Substitutions in a minibinder against N-(5'-phosphoribosyl)anthranilate isomerase

The target is N-(5'-phosphoribosyl)anthranilate isomerase from Rhizobium leguminosarum bv. trifolii.

Target sequence: MKPDIKICGLKTPEAIDRALERGATHIGFIFFEKSPRYIEPDLAGKLAEPARGKAKIVAVVVDPSNDELDEIVSLLKPDILQLHGNESPEHVLTIKALYGLPVMKVFSVRTADDLKRVEAYIGIADRFLFDAKAPKGSELPGGNGISFDWSLLSWLDGSIDYMLSGGLNKDNVADALVKTKARGIDVSSGVETAPGVKSVAMIDEFFDAVEEADAPVMASGS

Starting binder sequence: MSRIELYLRAIEKHVKRFEELLEEAKESGSLEELESLFKALDYEARSIEALVKEGIKEARRERQ

Predicted starting complex, target first:
């Protein structure tokens, strides 16, 4: 199995270049001002240039206004809009209908009840992303460095295409790929030394772990 | 380009897609294919409605 690999919350050329070199399928830029991973849209557009044609450029937004989307789409020219807030199905549909871009809708998961809302987005969102629900009192909907019980995803229809996010790192990503039917994985804090500070070395370690999990089964004589 | 013009252009695109899907449905000989086509038509119709509603809101906002 060769999963999609998304590195999110990118702000520096060094981290972007390493993610691309290691084979990231998606790179993410965050446009939520309260996030330590926030980046100005014009800077994101400049930083994204090496990725064009090599990886999907993902704009991550939270309950965006039309003006915010106009600016982001114009300056970044993303391939995908990731809607990480409480966007209603109607809001998602309107965004898709207006901008003509694929939409990945994020659900923050703590319990099975959090997955019941997915049904209303089937046929509207192009892909889903399941993230750990933020700790109570956090202003960040994602990137909090925690995981959720992945067995909850077994409740989903097997046809649902999703990326798994939430607390992934070099130590748990192989397990995530075995225990879920995710067609992609998303990491942000798991490759950082501090919130918003990407580490090239940790990016390497993360890809090493994914490559080990994805490698063809080699008979080792046991 | 004004936001109203953007909505109108997006509406036109979805109307054209709706017409294409309708012609395919009229020529379909499979109930399974027809179910899929009606789902696609439903998506386009909902897209048109959503954009029309946004156009109404924007026209009101610009008059104020």
């Amino acid at each position: 199995m060769k999963p999609d690999i998304k590195i999110c919350g990118l702000k520096t050329p060094e981290a972007i270049d390493r993610a691309l070199e290691r084979g990231a399928t998606h790179i993410g830029f965050i446009f939520f001002e309260k996030s330590p991973r926030y980046i100005e849209p014009d800077l994101a557009g400049k930083l994204a240039e090496p990725a064009r044609g090599k990886a999907k450029i993902v704009a991550v937004v939270v309950d965006p206004s039309n003006d915010e989307l106009d600016e982001i789409v114009s300056l970044l020219k993303p391939d995908i809009l990731q809607l990480h807030g409480n966007e209603s199905p109607e809001h998602v549909l309107t965004i898709k209908a207006l901008y003509g871009l694929p939409v990945m809708k994020v659900f923050s998961v703590r319990t099975a009840d959090d997955l019941k809302r997915v049904e209303a987005y089937i046929g509207i969102a192009d892909r889903f992303l399941f993230d750990a629900k933020a700790p109570k009192g956090s202003e960040l909907p994602g990137g909090n460095g925690i995981s959720f019980d992945w067995s909850l995803l077994s409740w989903l229809d097997g046809s649902i295409d999703y990326m798994l996010s939430g607390g992934l790192n070099k130590d748990n990503v192989a397990d995530a790929l075995v225990k879920t039917k995710a067609r992609g994985i998303d990491v942000s804090s798991g490759v950082e030394t501090a919130p918003g500070v990407k580490s090239v070395a940790m990016i390497d370690e993360f890809f090493d772990a994914v490559e080990e999990a994805d490698a063809p089964v080699m008979a080792s004589g046991s | 380009m004004s936001r109203i013009e953007l909505y109108l252009r997006a509406i036109e695109k979805h109307v054209k897609r709706f017409e294409e899907l309708l012609e395919e449905a009229k020529e379909s000989g499979s109930l399974e294919e027809l179910e899929s086509l009606f789902k696609a038509l439903d998506y386009e119709a909902r897209s048109i409605e959503a954009l029309v509603k946004e156009g109404i809101k924007e026209a009101r906002r610009e008059r104020q």

All structures and binding outcomes here are a model's in silico predictions, not measurements.

Step 1. With A50V, in the binder's second helix, the modelled interface improves. Ala50 rests against the target's Leu93; valine keeps that contact and also reaches the target's Thr94. Its branched, nonpolar side chain probably fills space that alanine leaves empty. This design becomes the template, the best so far, on which further substitutions are made and against which they are judged.

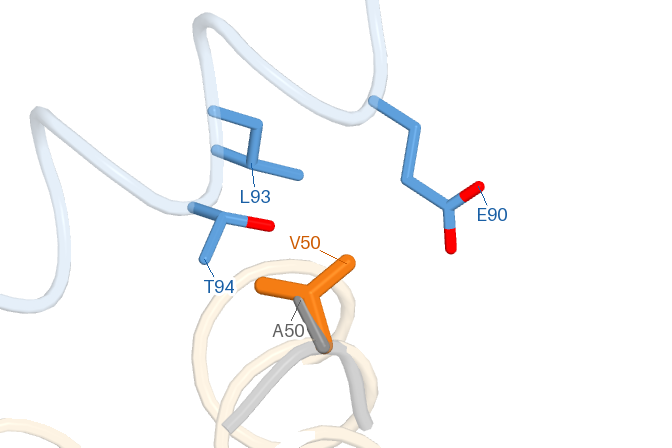
A50V near the target's Glu90, Leu93 and Thr94, with the old side chain gray, the new one orange and target residues blue. Only one of the repeated predictions is pictured each time, with dashes for its possible hydrogen bonds; the description keeps to bonds found in a majority of the models.

Step 2. K13R, in the first helix, is slightly superior by the score. Lys13 has no lasting contact with the target, whereas arginine hydrogen-bonds to the backbone of the target's Ala97 and Leu98. Its broad guanidinium group can donate hydrogen bonds in several directions, which likely suits the carbonyls exposed near the end of a target helix. Arg13 joins the template.

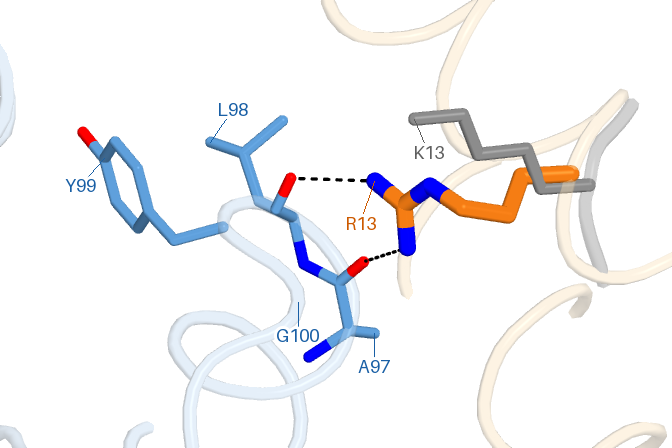
K13R beside the target's Ala97, Leu98, Tyr99 and Gly100.

Step 3. R3I, near the start of the first helix, makes the design far less likely to bind, by the model. Arg3 lies against the target's Asn66, hydrogen-bonds to it and forms a salt bridge with the target's Asp70. Isoleucine, short and uncharged, does none of this. Other contacts shift along both helices, but losing this polar anchor is the likeliest cause. Arg3 stays.

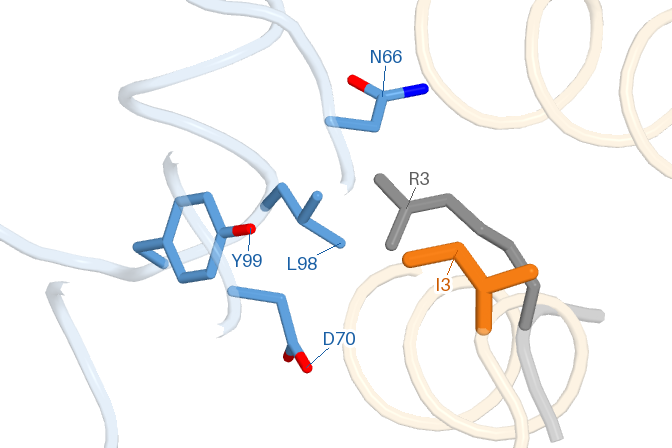
R3I with the target's Asn66, Asp70, Leu98 and Tyr99.

Step 4. With R46S, in the second helix, the modelled interface deteriorates. The long Arg46 side chain leans on the target's Ile124, while serine only grazes the target's Leu93. The binder's Tyr43 gains a hydrogen bond to the target's Lys96, apparently too little to make up for the shorter reach. The template keeps Arg46.

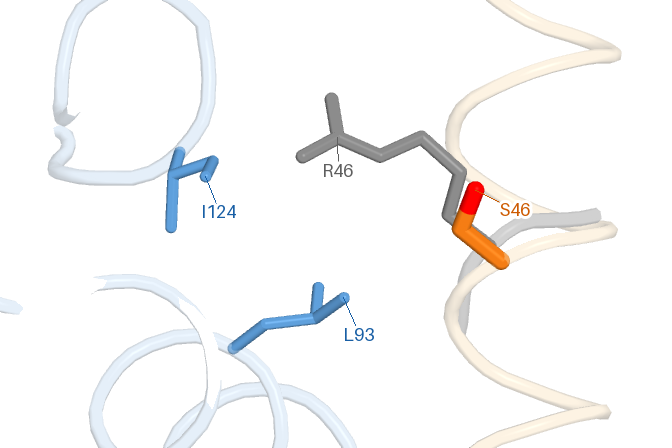
R46S near the target's Leu93 and Ile124.

Step 5. V50A, which restores the starting residue, is inferior by the score. Valine's packing against the target's Leu93 and Thr94 dwindles to a faint touch, and the binder's Arg46 leaves the target's Ile124. New hydrogen bonds from the first helix to the target's Asn66 do not compensate. This supports the reading of step 1, and Val50 is retained.

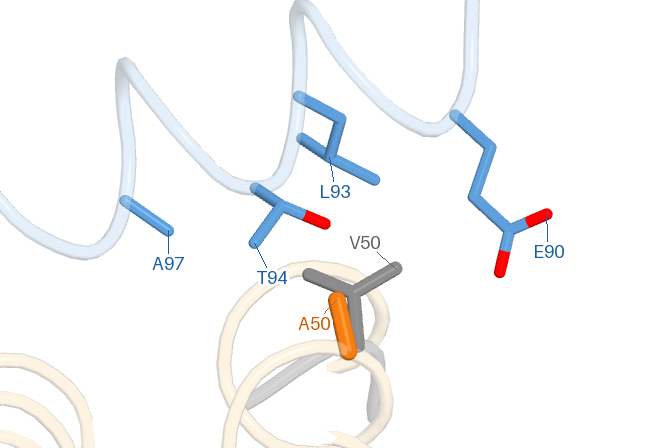
V50A among the target's Glu90, Leu93, Thr94 and Ala97.

Step 6. Y7L, in the first helix, leaves the modelled interface about level with the template. Tyrosine and leucine both sit against the target's Leu98, suggesting that this contact needs nonpolar surface more than an aromatic ring. Elsewhere, the binder's Arg3 gains a salt bridge to the target's Asp67, while its Arg46 loses the target's Ile124. With no clear advantage to leucine, Tyr7 stays.

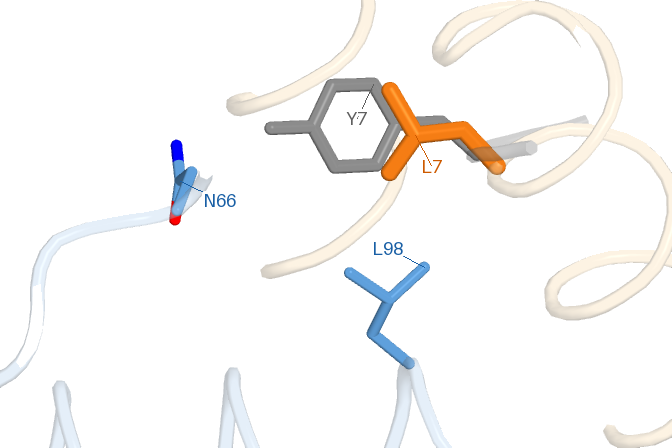
Y7L beside the target's Asn66 and Leu98.

Step 7. V50H is far inferior by the score. Valine fits against the target's Leu93 and Thr94, but with histidine the model cannot place the binder reliably, so there are no new contacts to interpret. A larger, more polar ring may simply not fit where valine does. The substitution is dropped.

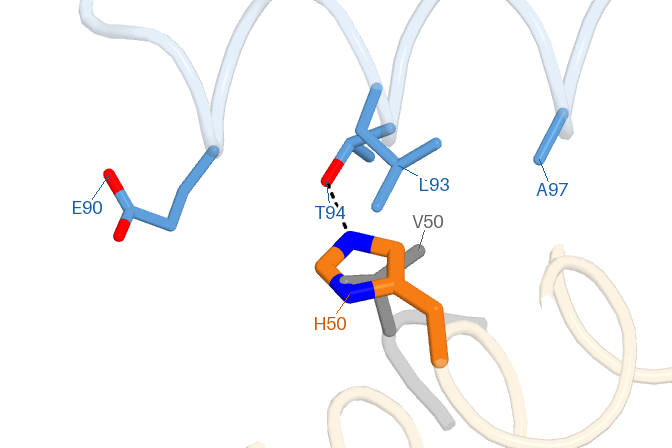
V50H with the target's Glu90, Leu93, Thr94 and Ala97.

Step 8. After Y43Q, in the second helix, the design is less likely to bind, by the model. Tyr43 lies across the target's Leu93 and Lys96; glutamine trades that packing for a hydrogen bond to the backbone of the target's Gly123, in a loop. Even with added contacts from the binder's first helix, the trade does not pay, suggesting that the ring's broad surface is worth more. Tyr43 remains.

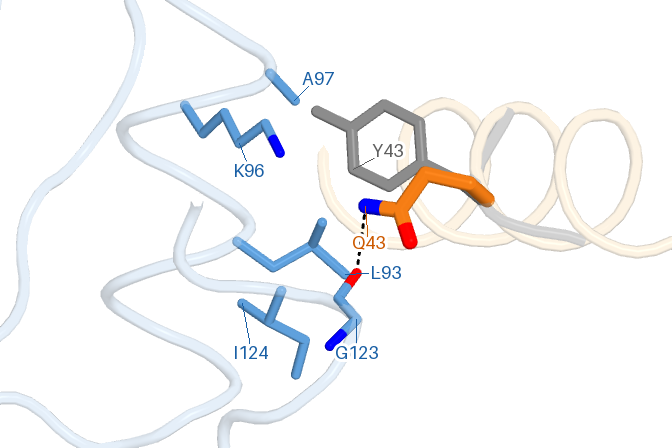
Y43Q near the target's Leu93, Lys96, Gly123 and Ile124.

Step 9. With Y43M, the modelled interface deteriorates. Methionine merely brushes the target's Leu93 and Lys96, where tyrosine rests, and the target's Gly123. The binder's Arg46 and Val50 also lose some packing, and its Glu54 comes close to the like-charged Glu90 of the target. Being hydrophobic seems insufficient here, perhaps because a flexible chain cannot mimic a flat ring. The template is unchanged.

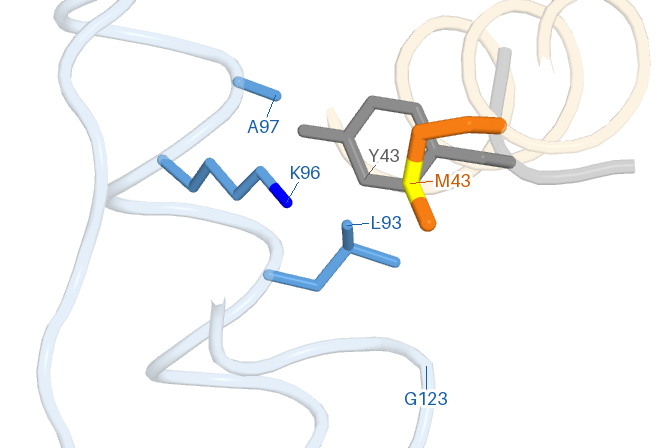
Y43M beside the target's Leu93, Lys96, Ala97 and Gly123.

Step 10. Y43D leaves the design far less likely to bind, by the model. Aspartate gives up tyrosine's packing on the target's Leu93 and Lys96 and finds no stable partner. The binder's Arg13 also loses its hydrogen bond to the target's Leu98, and its Arg46 parts from the target's Ile124. A short, charged side chain is presumably a poor cover for this largely nonpolar patch. Tyr43 is kept.

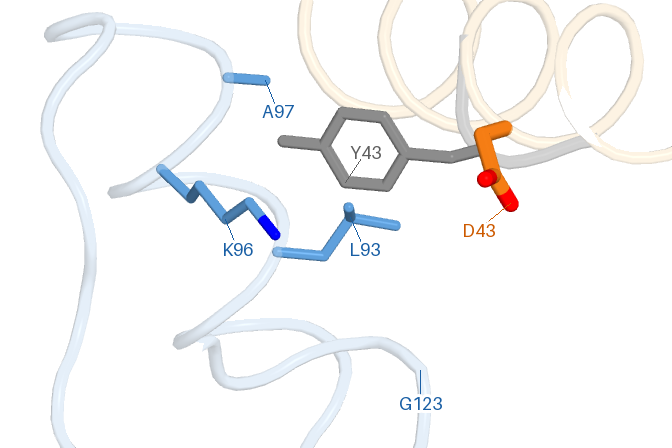
Y43D with the target's Leu93, Lys96, Ala97 and Gly123.

Step 11. E49V, in the second helix, is about equal to the template by the score. Neither glutamate nor valine engages the target consistently, which may explain why such different chemistry matters so little. Successive residues in a helix point about 100 degrees apart, so a neighbor of the binder's Val50 can miss the interface. Glu49 stays.

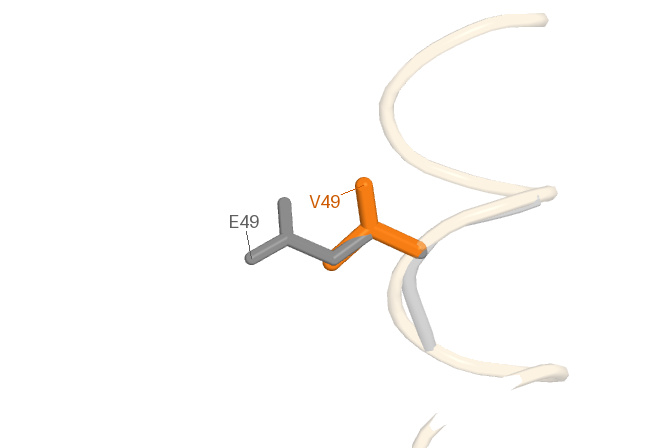
E49V, with no target residue close enough to draw.

Step 12. L6F, in the first helix, is inferior by the score. Leu6 only skims the target's Asp70 and Leu98, while phenylalanine presses against the target's Leu98 and Tyr99. The binder's Arg3 gains a salt bridge to the target's Asp67, but its Arg3, Arg46 and Val50 lose packing with the target's Asn66, Ile124 and Thr94, respectively. The bulky ring may make its own contacts by nudging the rest of the binder out of place. It is not carried forward.

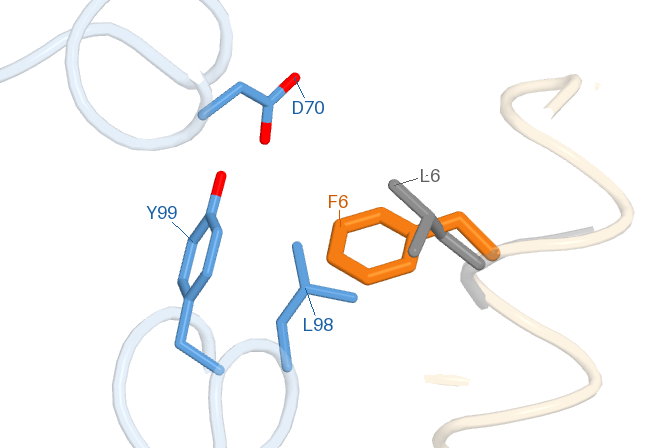
L6F near the target's Asp70, Leu98 and Tyr99.

Step 13. With R3S and L51Y together, one in each helix, the modelled interface deteriorates sharply. In the template, Arg3 holds the target's Asn66 and Asp70, and Leu51 nestles against the target's Ala97 and Leu98. The variant has no trustworthy predicted position on the target. Serine cannot form a salt bridge and tyrosine may crowd leucine's site, but their effects cannot be separated here. Both are discarded.

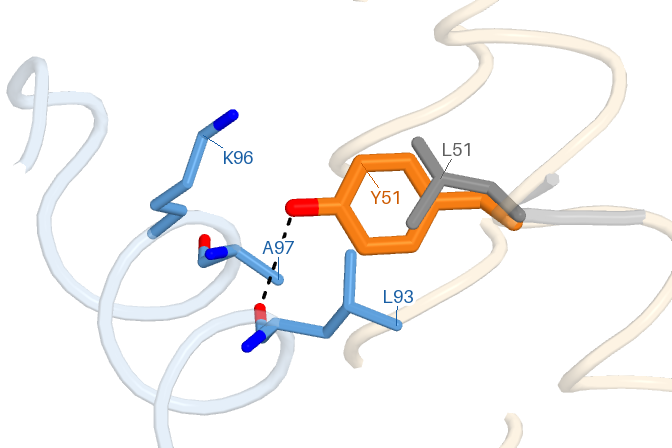
L51Y with the target's Leu93, Lys96 and Ala97, the old binder laid onto the new pose.

Step 14. S47A and E62R, both in the second helix, make the design slightly more likely to bind, by the model. Alanine, like serine, only lightly touches the target's Leu93 and Ala97, and position 62 has no persistent contact either way. The binder's Arg3 gains a salt bridge to the target's Asp67, but contacts at the substituted positions do not explain the result. Helix stability or overall charge might contribute, and neither substitution can be credited alone. Both enter the template.

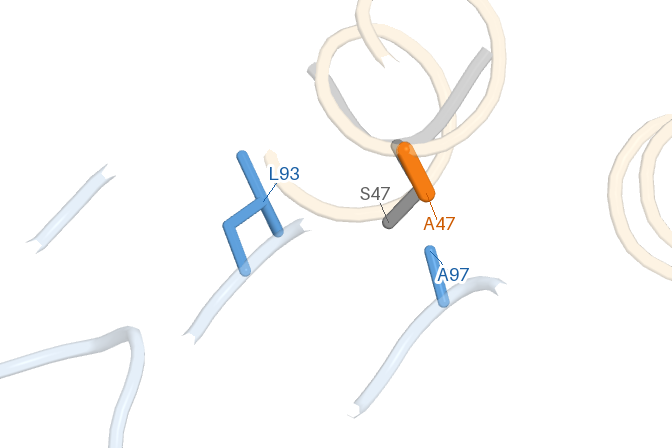
S47A beside the target's Leu93 and Ala97.

Step 15. With L6Q, the modelled interface improves. In place of leucine's glancing contact with the target's Asp70 and Leu98, glutamine hydrogen-bonds to that aspartate. The binder's Tyr7 also gains a hydrogen bond to the target's Asn66. A slender hydrogen-bond donor appears to suit this acidic spot better than either leucine or phenylalanine. Gln6 is carried forward.

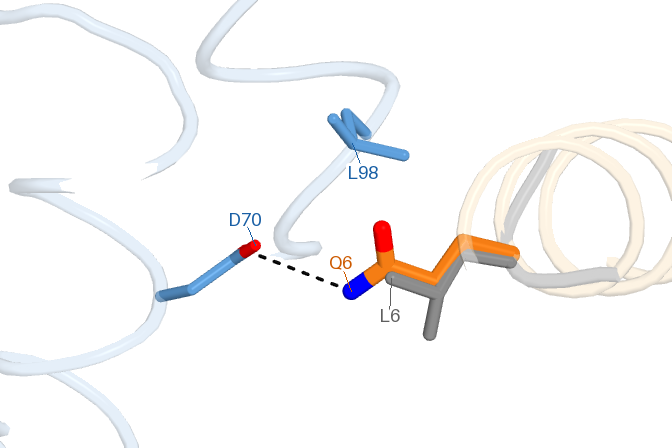
L6Q near the target's Asp70 and Leu98.

Step 16. G55A, in the second helix, makes little difference by the score. Neither residue is in regular contact with the target, though the binder's Arg46 swaps packing on the target's Ile124 for a hydrogen bond to the backbone of the target's Gly123. Alanine generally favors helices more than glycine does, but no benefit shows here. The template keeps Gly55.

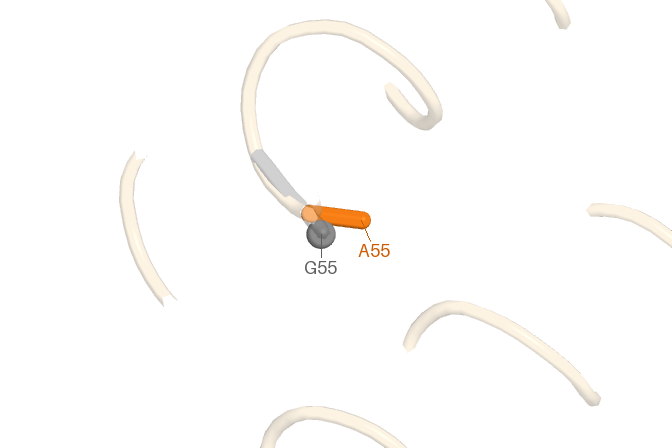
G55A, with no target residue near enough to be shown.

The best design overall is the template from step 15, carrying L6Q, K13R, S47A, A50V and E62R. It is far superior to the starting binder by the score, and its interface is predicted with moderate confidence.

Final binder sequence: MSRIEQYLRAIERHVKRFEELLEEAKESGSLEELESLFKALDYEARAIEVLVKEGIKEARRRRQ

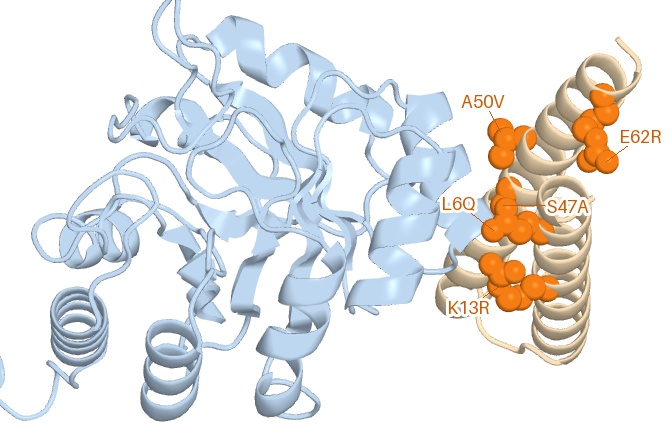
The whole final complex, with the target pale blue, the binder pale orange and side chains that differ from the start as orange spheres.

The predictions favor a binder that covers the target's helical patch of Leu93, Ala97 and Leu98 with closely fitting side chains. On the binder, position 50 does best with compact, branched valine, and position 43 with aromatic tyrosine, both against the target's Leu93. The binder's Tyr7, Ala10 and Leu51 cover the target's Leu98, with leucine serving about as well at position 7, and long arginine is preferred to serine at position 46. The binder's His14 and Glu54 meet the target's Ala97 and Thr94, respectively, though neither is tested by substitution.

Around that patch, the model favors hydrogen-bond donors with reach: the binder's Arg3 for the target's Asp67 and Asp70, its Gln6 for the same Asp70 and, more modestly, its Arg13 for the target backbone at Ala97 and Leu98. The substitutions tried at binder positions 49 and 55, which lack stable target contacts, offer no predicted gain. The predictions argue against removing the binder's Arg3, replacing its Tyr43 with a flexible or, above all, an acidic side chain, shrinking position 46 or 50, and putting a bulky ring at position 6 or 50.